# Fitting a nanobody to a sugar epimerase

The target is dTDP-4-dehydrorhamnose 3,5-epimerase from a Marinimicrobia bacterium. The site of interest spans strands and loops, mixing charged and polar side chains with a few hydrophobic ones.

Target sequence: MRRDEDGYNGFGEAYFSTVDQGEIKAWKKHRTMYCNLVVIEGEVKFNLFDDRQTSQTQSQNMSLLLSRNNYARLTIPPHIWFGFKGLGQNNVILNMASLIYDPEEVINLHLNNSIIPNIDW

Starting binder, a 114-residue nanobody: QVQLVESGGGLVQVGGSLRLSCVVSGSVSSRYYIGWYRQAPGKRREMVADITYSGRTYYAGSVKGRFTISRDNAKKTSYLQMNNVKPEDTGVYYCRLYDDDSYWGQGTQVTVSS

This is the structural model for those sequences.
């Protein structure tokens, strides 16, 4: 990630995350933090949901399949719900966060909560 | 069952002040988050401010320095103090609570008149 690219909003920390094959980690929302994610090994499905959308388009969700063969940097702004599922045998995500870790920055909802519609994982 | 009831909305002159309240009823943990959102006609609902269970606050740029969010955990109440209001602050104001799930209040109308 270059600091002159879209999605850069400062640098707090970078770390690698893993997700097992078939494992789902959802749903998370950040209060003020930007996340820039890259799948460096395996294949990971991301689901994003914006519960702030109103009557116009209700363009409330997005799904992305990322891997080294389908390579991109995913920017998740604050206030966007997200989750991900590991599809490969070994899945590794580089997270470039705009803030250092703060346990109160993340808000969590259960996978089957009342706000985010059930989606295909 | 968790319910949120907003109050304190109404008509306010440009440059004036208004205080909104959000009362939480029902069973909630000690670690709930609460926020205020607003929606103007024809626009998307936007976050205005939020406050964590330890009292940390965040404000949208459009209201920072003019609005103050607070909470009284003993009364299970959040307040939004709106100072130096502008015409663009007109809209329906909603409180929202996160505690394993998310809940919205019914909203309270704020109208800023010149």

Residues are numbered sequentially along each chain, not by an antibody scheme. Every swap is in the binder, whose variable loops are CDR1, CDR2 and CDR3. All structures and binding effects here are inferred by computation, not observed. The starting design, our first running best, has no reliably modelled placement on the target.

## Round 1

Do Thr52Arg, Thr57Asp and Tyr58Gln raise binding, lower it or leave it unchanged? Predicted binding falls. CDR2 gains charges and loses a ring, but neither design docks reliably, so contacts cannot explain why.

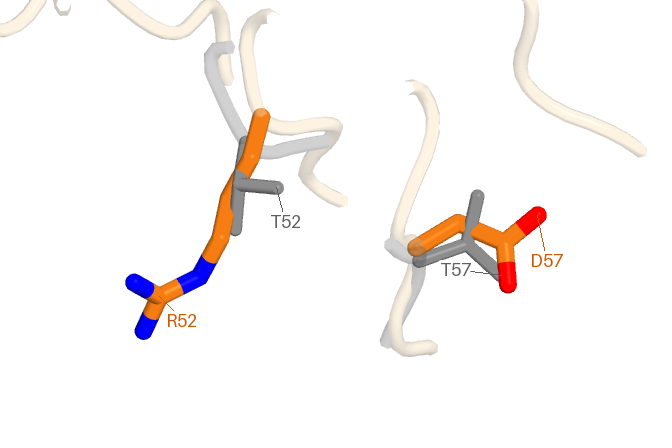
Thr52Arg and Thr57Asp, with the old binder laid onto the new pose: old side chains are gray, new ones orange, and target residues, absent here, blue. Only one of the repeated predictions is pictured each time, with dashes for its possible hydrogen bonds; only those that persist from model to model count as bonds in the text.

## Round 2

Do Tyr33Ile, Arg56Lys and Tyr58Phe improve the fit? Yes, predicted binding improves, and this becomes the running best.

A definite pose emerges. In CDR2, Lys56 forms a salt bridge with target Asp102, and Phe58 lies against target Arg31, a plausible partner for an aromatic ring. Ile33 in CDR1 just grazes that arginine. No single swap can claim the gain.

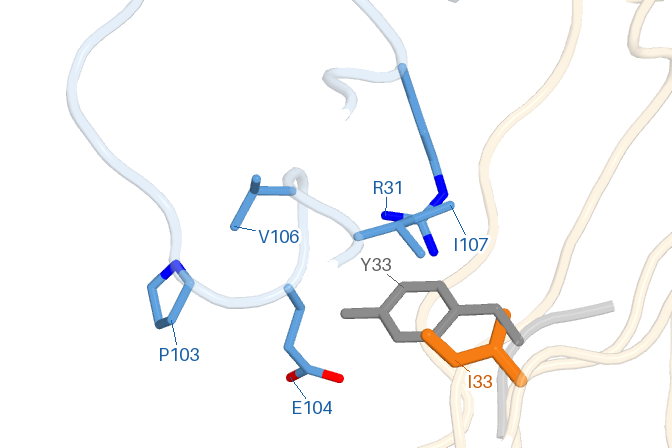
Tyr33Ile near target Arg31, Glu104 and Ile107.

## Round 3

How do Asp50Ser and Tyr98Leu alter recognition? It is predicted to worsen greatly, leaving no dependable pose.

In the running best, CDR2's Asp50 pairs with target Arg31, while CDR3's Tyr98 hydrogen-bonds to target Lys29 and rests against Trp81 and Ile107. Serine lacks the charge, and leucine lacks the ring and hydroxyl. Either loss could matter.

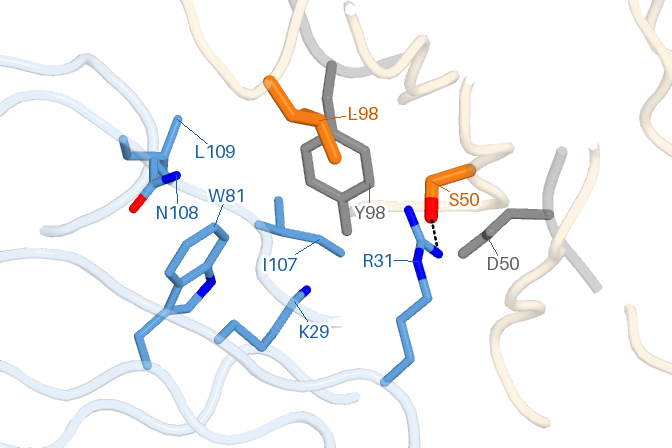
Tyr98Leu and Asp50Ser with target Lys29, Arg31, Trp81 and Ile107.

## Round 4

How would you describe the impact of Arg31Lys, Lys56Arg and Ser102Ala? The predicted impact is positive, and all three are carried forward.

In CDR3, Ala102 keeps serine's contact with target Ile115, adding one with Leu109 and a backbone hydrogen bond to Ser114. Arg56 retains the bridge to target Asp102 and also reaches Glu104. Binder Arg96 no longer crowds the like-charged target Lys29. Binder position 31 makes no steady contact either way, and the credit cannot be divided.

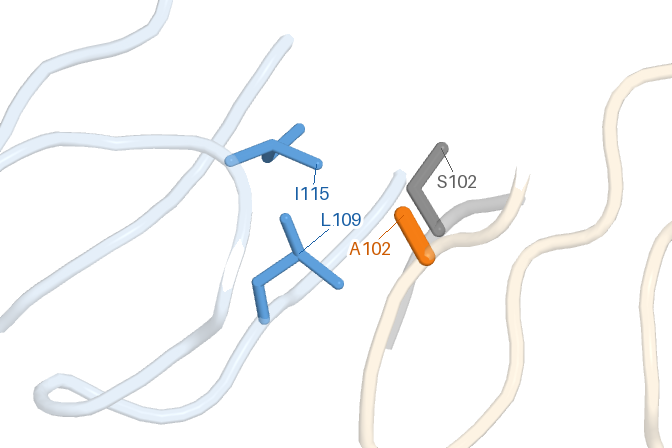
Ser102Ala beside target Leu109 and Ile115.

## Round 5

Does binding rise, fall or hold with Thr52Arg and Asp101Gln? It is predicted to fall sharply, with no reliable placement.

In the running best, Thr52 hydrogen-bonds to target Glu104, and Asp101 nestles against target Asn113 and Ser114, hydrogen-bonding to the latter. Longer side chains may not fit these close polar contacts.

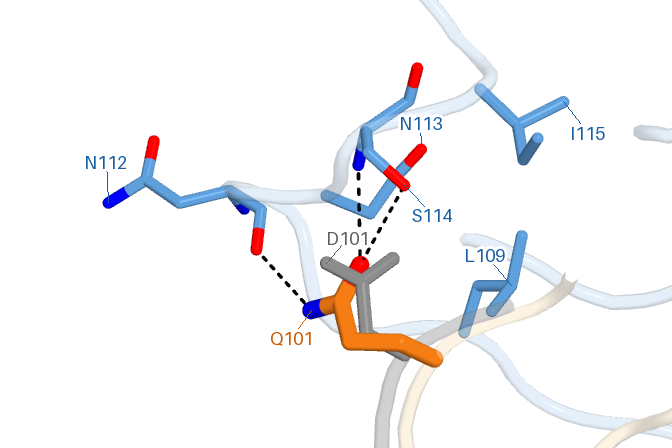
Asp101Gln near target Asn113 and Ser114.

## Round 6

Do Arg56Lys and Asp100Pro make the surfaces more complementary? No, modelled binding is far worse, and the pose becomes uncertain.

Lysine already reaches target Asp102 in round 2, so suspicion falls on proline. Replacing Asp100, which leans on target His110, it removes a backbone NH and may bend CDR3 unfavorably.

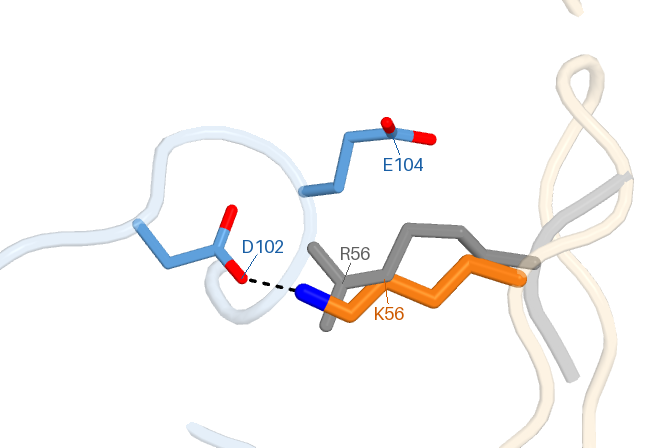
Arg56Lys with target Asp102 and Glu104.

## Round 7

What do Tyr53Phe, Arg56Lys and Asp101Lys do to recognition? Computed recognition deteriorates badly, and no convincing pose remains.

Tyr53 only brushes target Glu104, and position 56 stays positive. The likelier cause is the charge reversal at 101, which removes the aspartate that hydrogen-bonds to target Ser114.

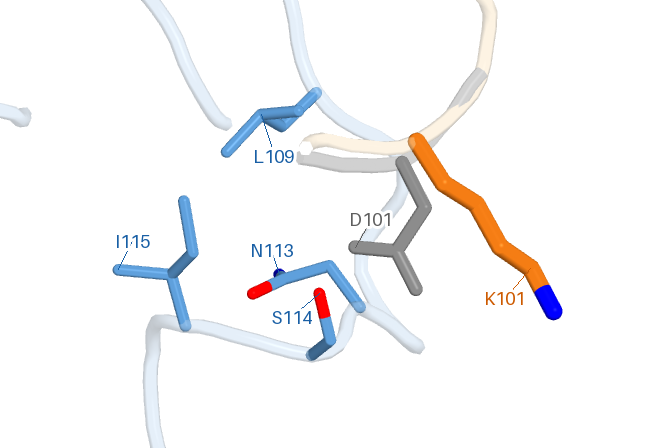
Asp101Lys near target Asn113, Ser114 and Ile115.

## Round 8

What impact would you expect from Tyr53His and Asp100Gly? The prediction is strongly positive, and both join the running best.

Where aspartate simply touches target His110, Gly100 makes a backbone-to-backbone hydrogen bond with it. Glycine's flexibility may let CDR3 settle closer. Binder Ile33 also gains contact with target Ile107. His53 has no steady partner, though an indirect contribution remains possible.

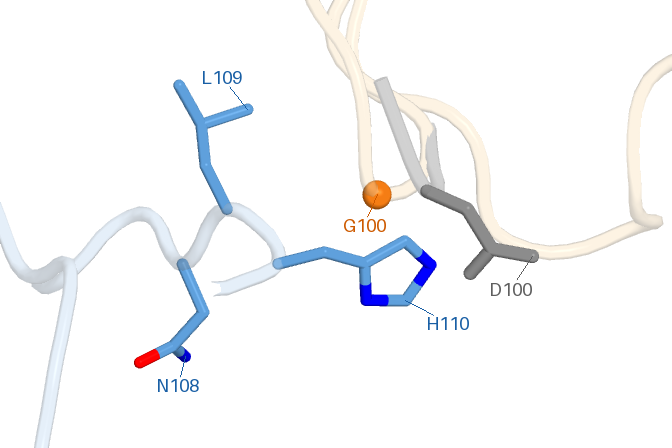
Asp100Gly alongside target Asn108, Leu109 and His110.

## Round 9

Is binding stronger, weaker or the same with Gly100Ala and Asp101Tyr? It is predicted to be much weaker.

Ala100 preserves the backbone bond to target His110. Tyr101 still touches target Asn113 but gives up the hydrogen bonds to Ser114, suggesting that bulk cannot replace a well-placed carboxylate.

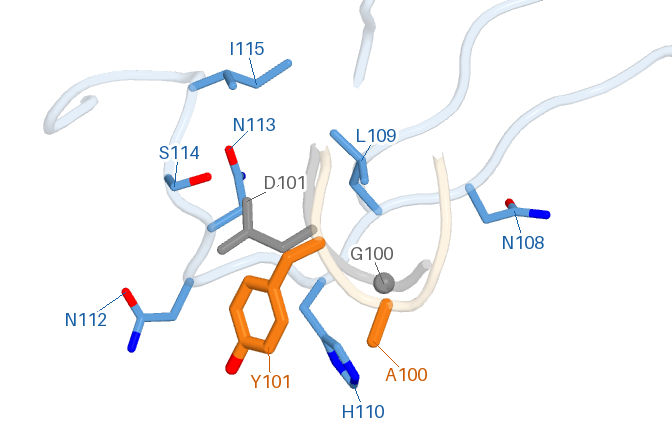
Asp101Tyr and Gly100Ala with target His110, Asn113 and Ser114.

## Round 10

Do Ile33Tyr, Gly100Asp and Ala102Ser improve complementarity? No, computed binding worsens greatly.

Tyr33 touches target Arg31 as well as Ile107, but Asp100 loses the backbone bond to target His110, and Ser102 loses the one to target Ser114. Binder Arg96 also approaches target Lys29 again. The CDR3 changes probably outweigh the added contact.

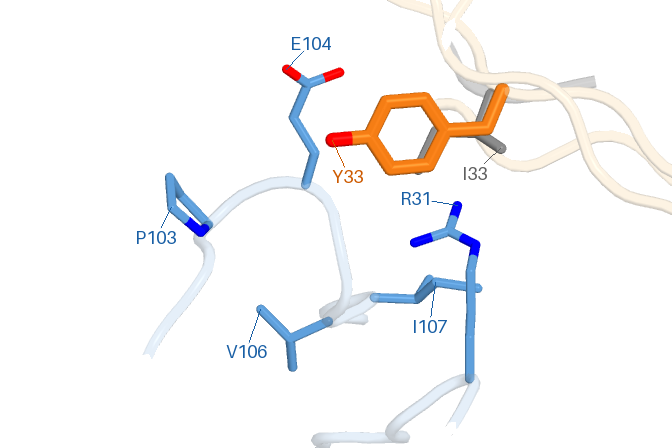
Ile33Tyr near target Arg31 and Ile107.

## Round 11

How does recognition change with Arg56Lys and Ala102Ser? It is predicted to improve, making this the running best.

Lys56 keeps arginine's contacts with target Asp102 and Glu104. Ser102 stays against target Leu109 and Ile115 but loses the backbone bond to Ser114, and binder Arg96 nears target Lys29. These contacts do not explain the gain. Both swaps reverse changes from round 4, so their value may depend on the surrounding sequence.

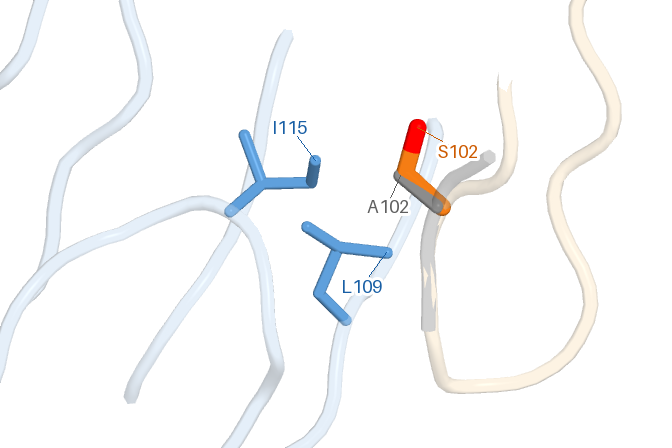
Ala102Ser beside target Leu109 and Ile115.

## Round 12

How would you judge Thr52Asn and Phe58Lys? Their expected effect is strongly negative, with no trustworthy pose.

In the running best, Phe58 spans target Arg31, Glu104 and Glu105. Lysine might suit the glutamates, but it lacks the flat ring and could repel the arginine. Asparagine may also miss Thr52's hydrogen bond to target Glu104.

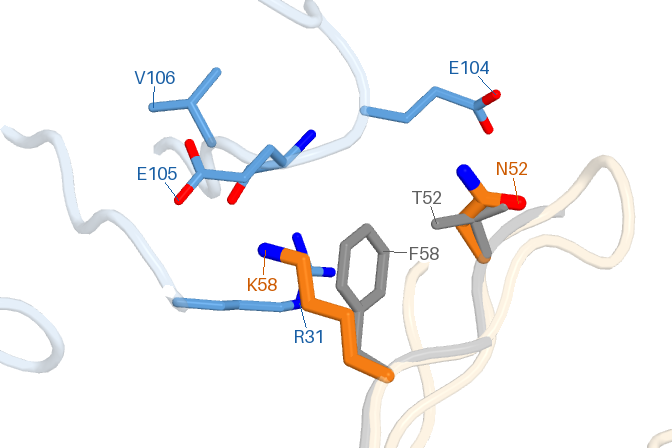
Phe58Lys and Thr52Asn, laid onto the earlier design's pose, with target Arg31, Glu104 and Glu105.

## Round 13

Do Arg96Val and Asp101Lys increase, decrease or preserve binding? Predicted binding decreases steeply.

Valine removes a positive charge near target Lys29 but sacrifices Arg96's salt bridge to target Asp51. Neither new residue finds a steady partner. The binder shifts, and its framework residues Tyr37 and Arg44 lose their respective bonds to target Lys29 and Asp50. New contacts, including Tyr37 with target Asp51, apparently cannot compensate.

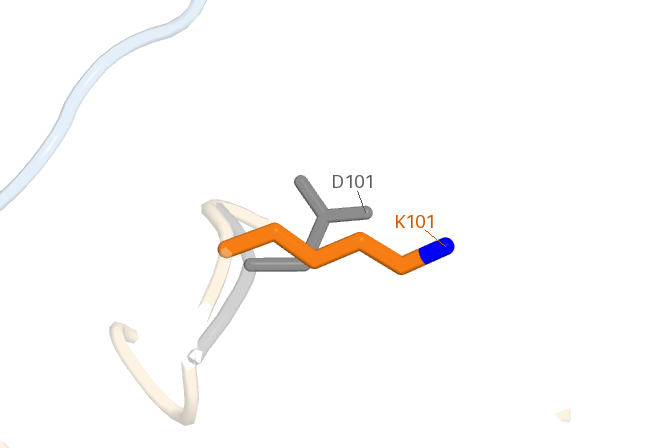
Asp101Lys, with the old binder laid onto the new pose and no target residue near enough to draw.

## Round 14

Is the fit better with Lys56Arg, Gly100Asp and Ser102Ala? No, modelled binding is much poorer.

Positions 56 and 102 keep their partners, while Asp100 only skims target Leu109 and His110, without the backbone bond. Binder Phe58 also leaves target Glu104. Together with round 10, this points toward aspartate at 100 as the problem.

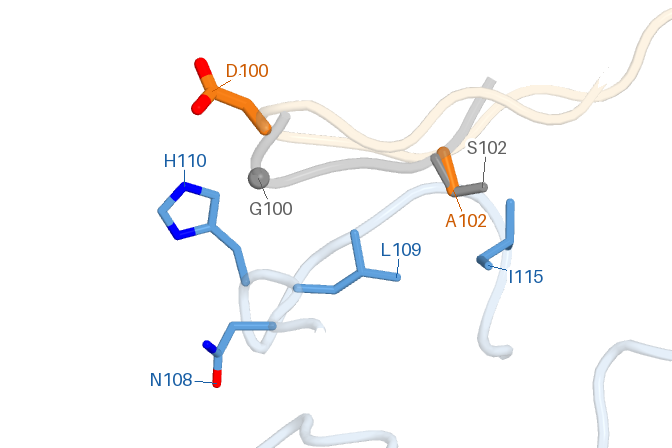
Ser102Ala and Gly100Asp with target Leu109, His110 and Ile115.

## Round 15

How do Tyr98Phe and Gly100Asn affect recognition? It is predicted to suffer heavily.

Phe98 still covers target Trp81 and Ile107 but has no hydroxyl to offer Lys29. Asn100 keeps the backbone bond and adds contact with target His110, while binder Phe58 loses target Glu104. The missing hydroxyl, a less flexible loop, or both could be responsible.

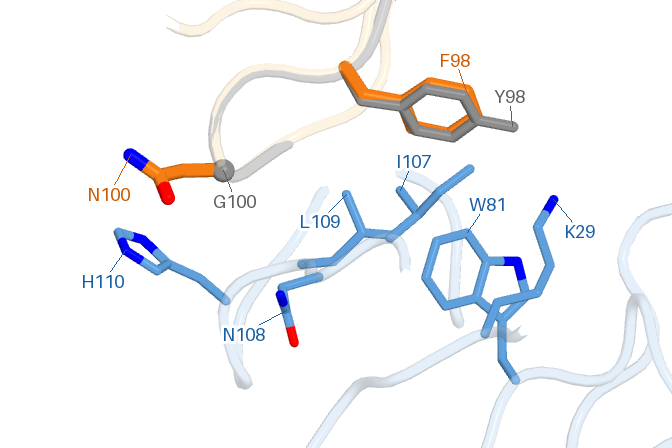
Tyr98Phe and Gly100Asn with target Lys29, Trp81, Ile107 and His110.

## Round 16

What is the likely impact of Phe58Trp and Gly100Asn? The computed impact is very negative.

The larger ring meets target His79 instead of Arg31, Glu104 and Glu105. Asn100 holds the bond to target His110, but the framework's bonds to target Lys29 and Asp50 disappear. Added bulk may disturb the fit well beyond the swapped positions.

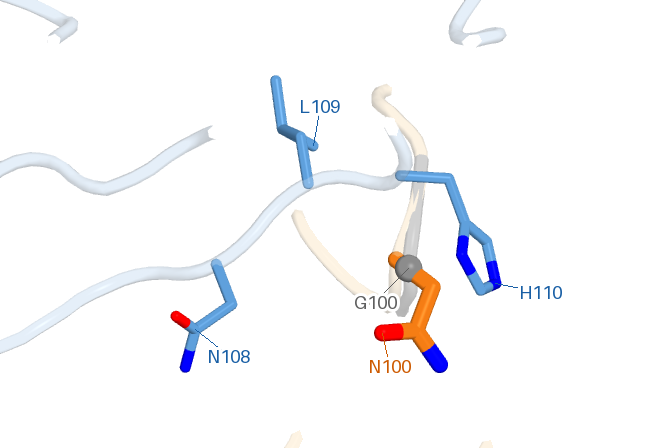
Gly100Asn alongside target Asn108, Leu109 and His110.

## Round 17

Does binding go up, go down or stay level with Ser54Gln, Arg96Lys and Ser102Ala? Predicted binding goes far down.

Lys96 retains the bridge to target Asp51, and Ala102 trades contact with target Leu109 for a backbone bond to Ser114. In CDR2, Gln54 touches target Glu104 without serine's hydrogen bond, a plausible but unproven cause.

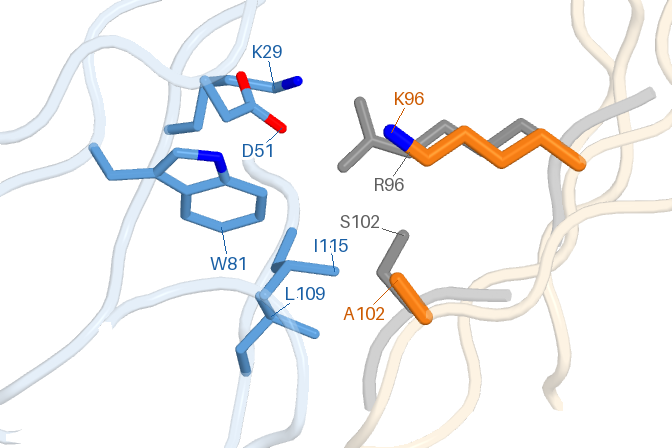
Ser102Ala and Arg96Lys with target Lys29, Asp51, Leu109 and Ile115.

## Round 18

Do Gly100Ser and Ser102Val improve the match? No, binding is expected to be far weaker.

Both positions keep their contacts, including the backbone bond to target His110. Elsewhere, binder Ile33 leaves target Ile107, and the framework loses its bonds to target Lys29 and Asp50. Slightly larger CDR3 residues may change how the whole binder sits.

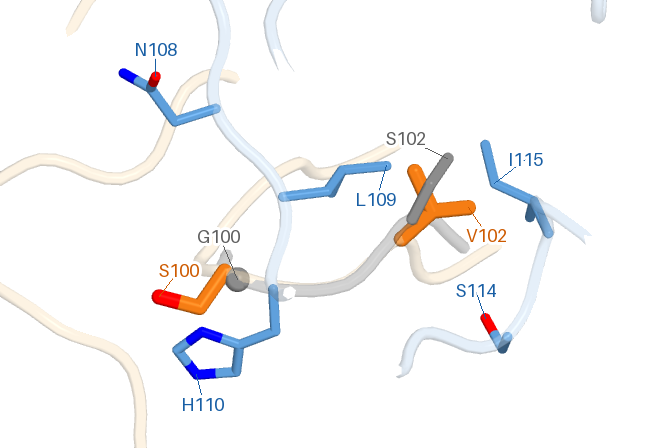
Gly100Ser and Ser102Val with target Leu109, His110 and Ile115.

## Round 19

What happens to recognition with Asp50Leu and Arg96His? Modelled recognition worsens greatly, and the binder cannot be placed reliably.

Leucine cannot replace binder Asp50's salt bridge to target Arg31. Histidine, short and usually neutral, is unlikely to reproduce Arg96's bridge to target Asp51. Losing both pairings probably explains the result.

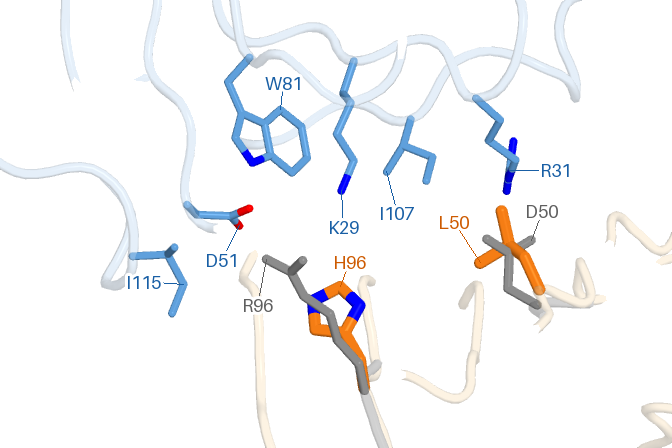
Arg96His and Asp50Leu, laid onto the earlier design's pose, with target Lys29, Arg31 and Asp51.

## What this target wants from a binder

The best design overall comes from round 11. It differs from the start by Arg31Lys, Tyr33Ile, Tyr53His, Arg56Lys, Tyr58Phe and Asp100Gly, and has a confidently modelled interface and far better predicted binding.

Final sequence: QVQLVESGGGLVQVGGSLRLSCVVSGSVSSKYIIGWYRQAPGKRREMVADITHSGKTFYAGSVKGRFTISRDNAKKTSYLQMNNVKPEDTGVYYCRLYDGDSYWGQGTQVTVSS

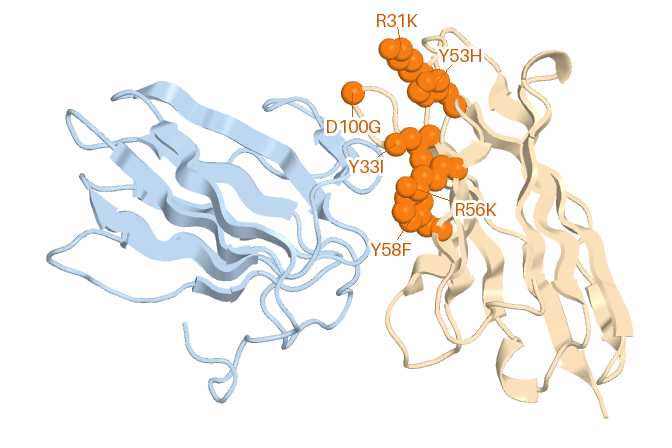
The final complex, with the target pale blue, the binder pale orange and side chains that differ from the start as orange spheres.

In CDR2, the predictions favor complementary charges: Asp50 for target Arg31, and lysine or arginine at 56 for target Asp102. Short hydroxyl side chains at 52 and 54 suit target Glu104, with Phe58 spanning target Arg31, Glu104 and Glu105.

In CDR3, they favor Arg96 for target Asp51, Tyr98 for target Lys29, Trp81 and Ile107, Gly100 against the backbone of target His110, and Asp101 for target Ser114. A small residue at 102 fits beside target Leu109 and Ile115. Binder Ile33, Tyr37 and Arg44 support these loops.

Although no swap is tested alone, the predictions argue against removing salt bridges, replacing short hydrogen-bonding side chains with long ones, enlarging Phe58, or giving position 100 any side chain.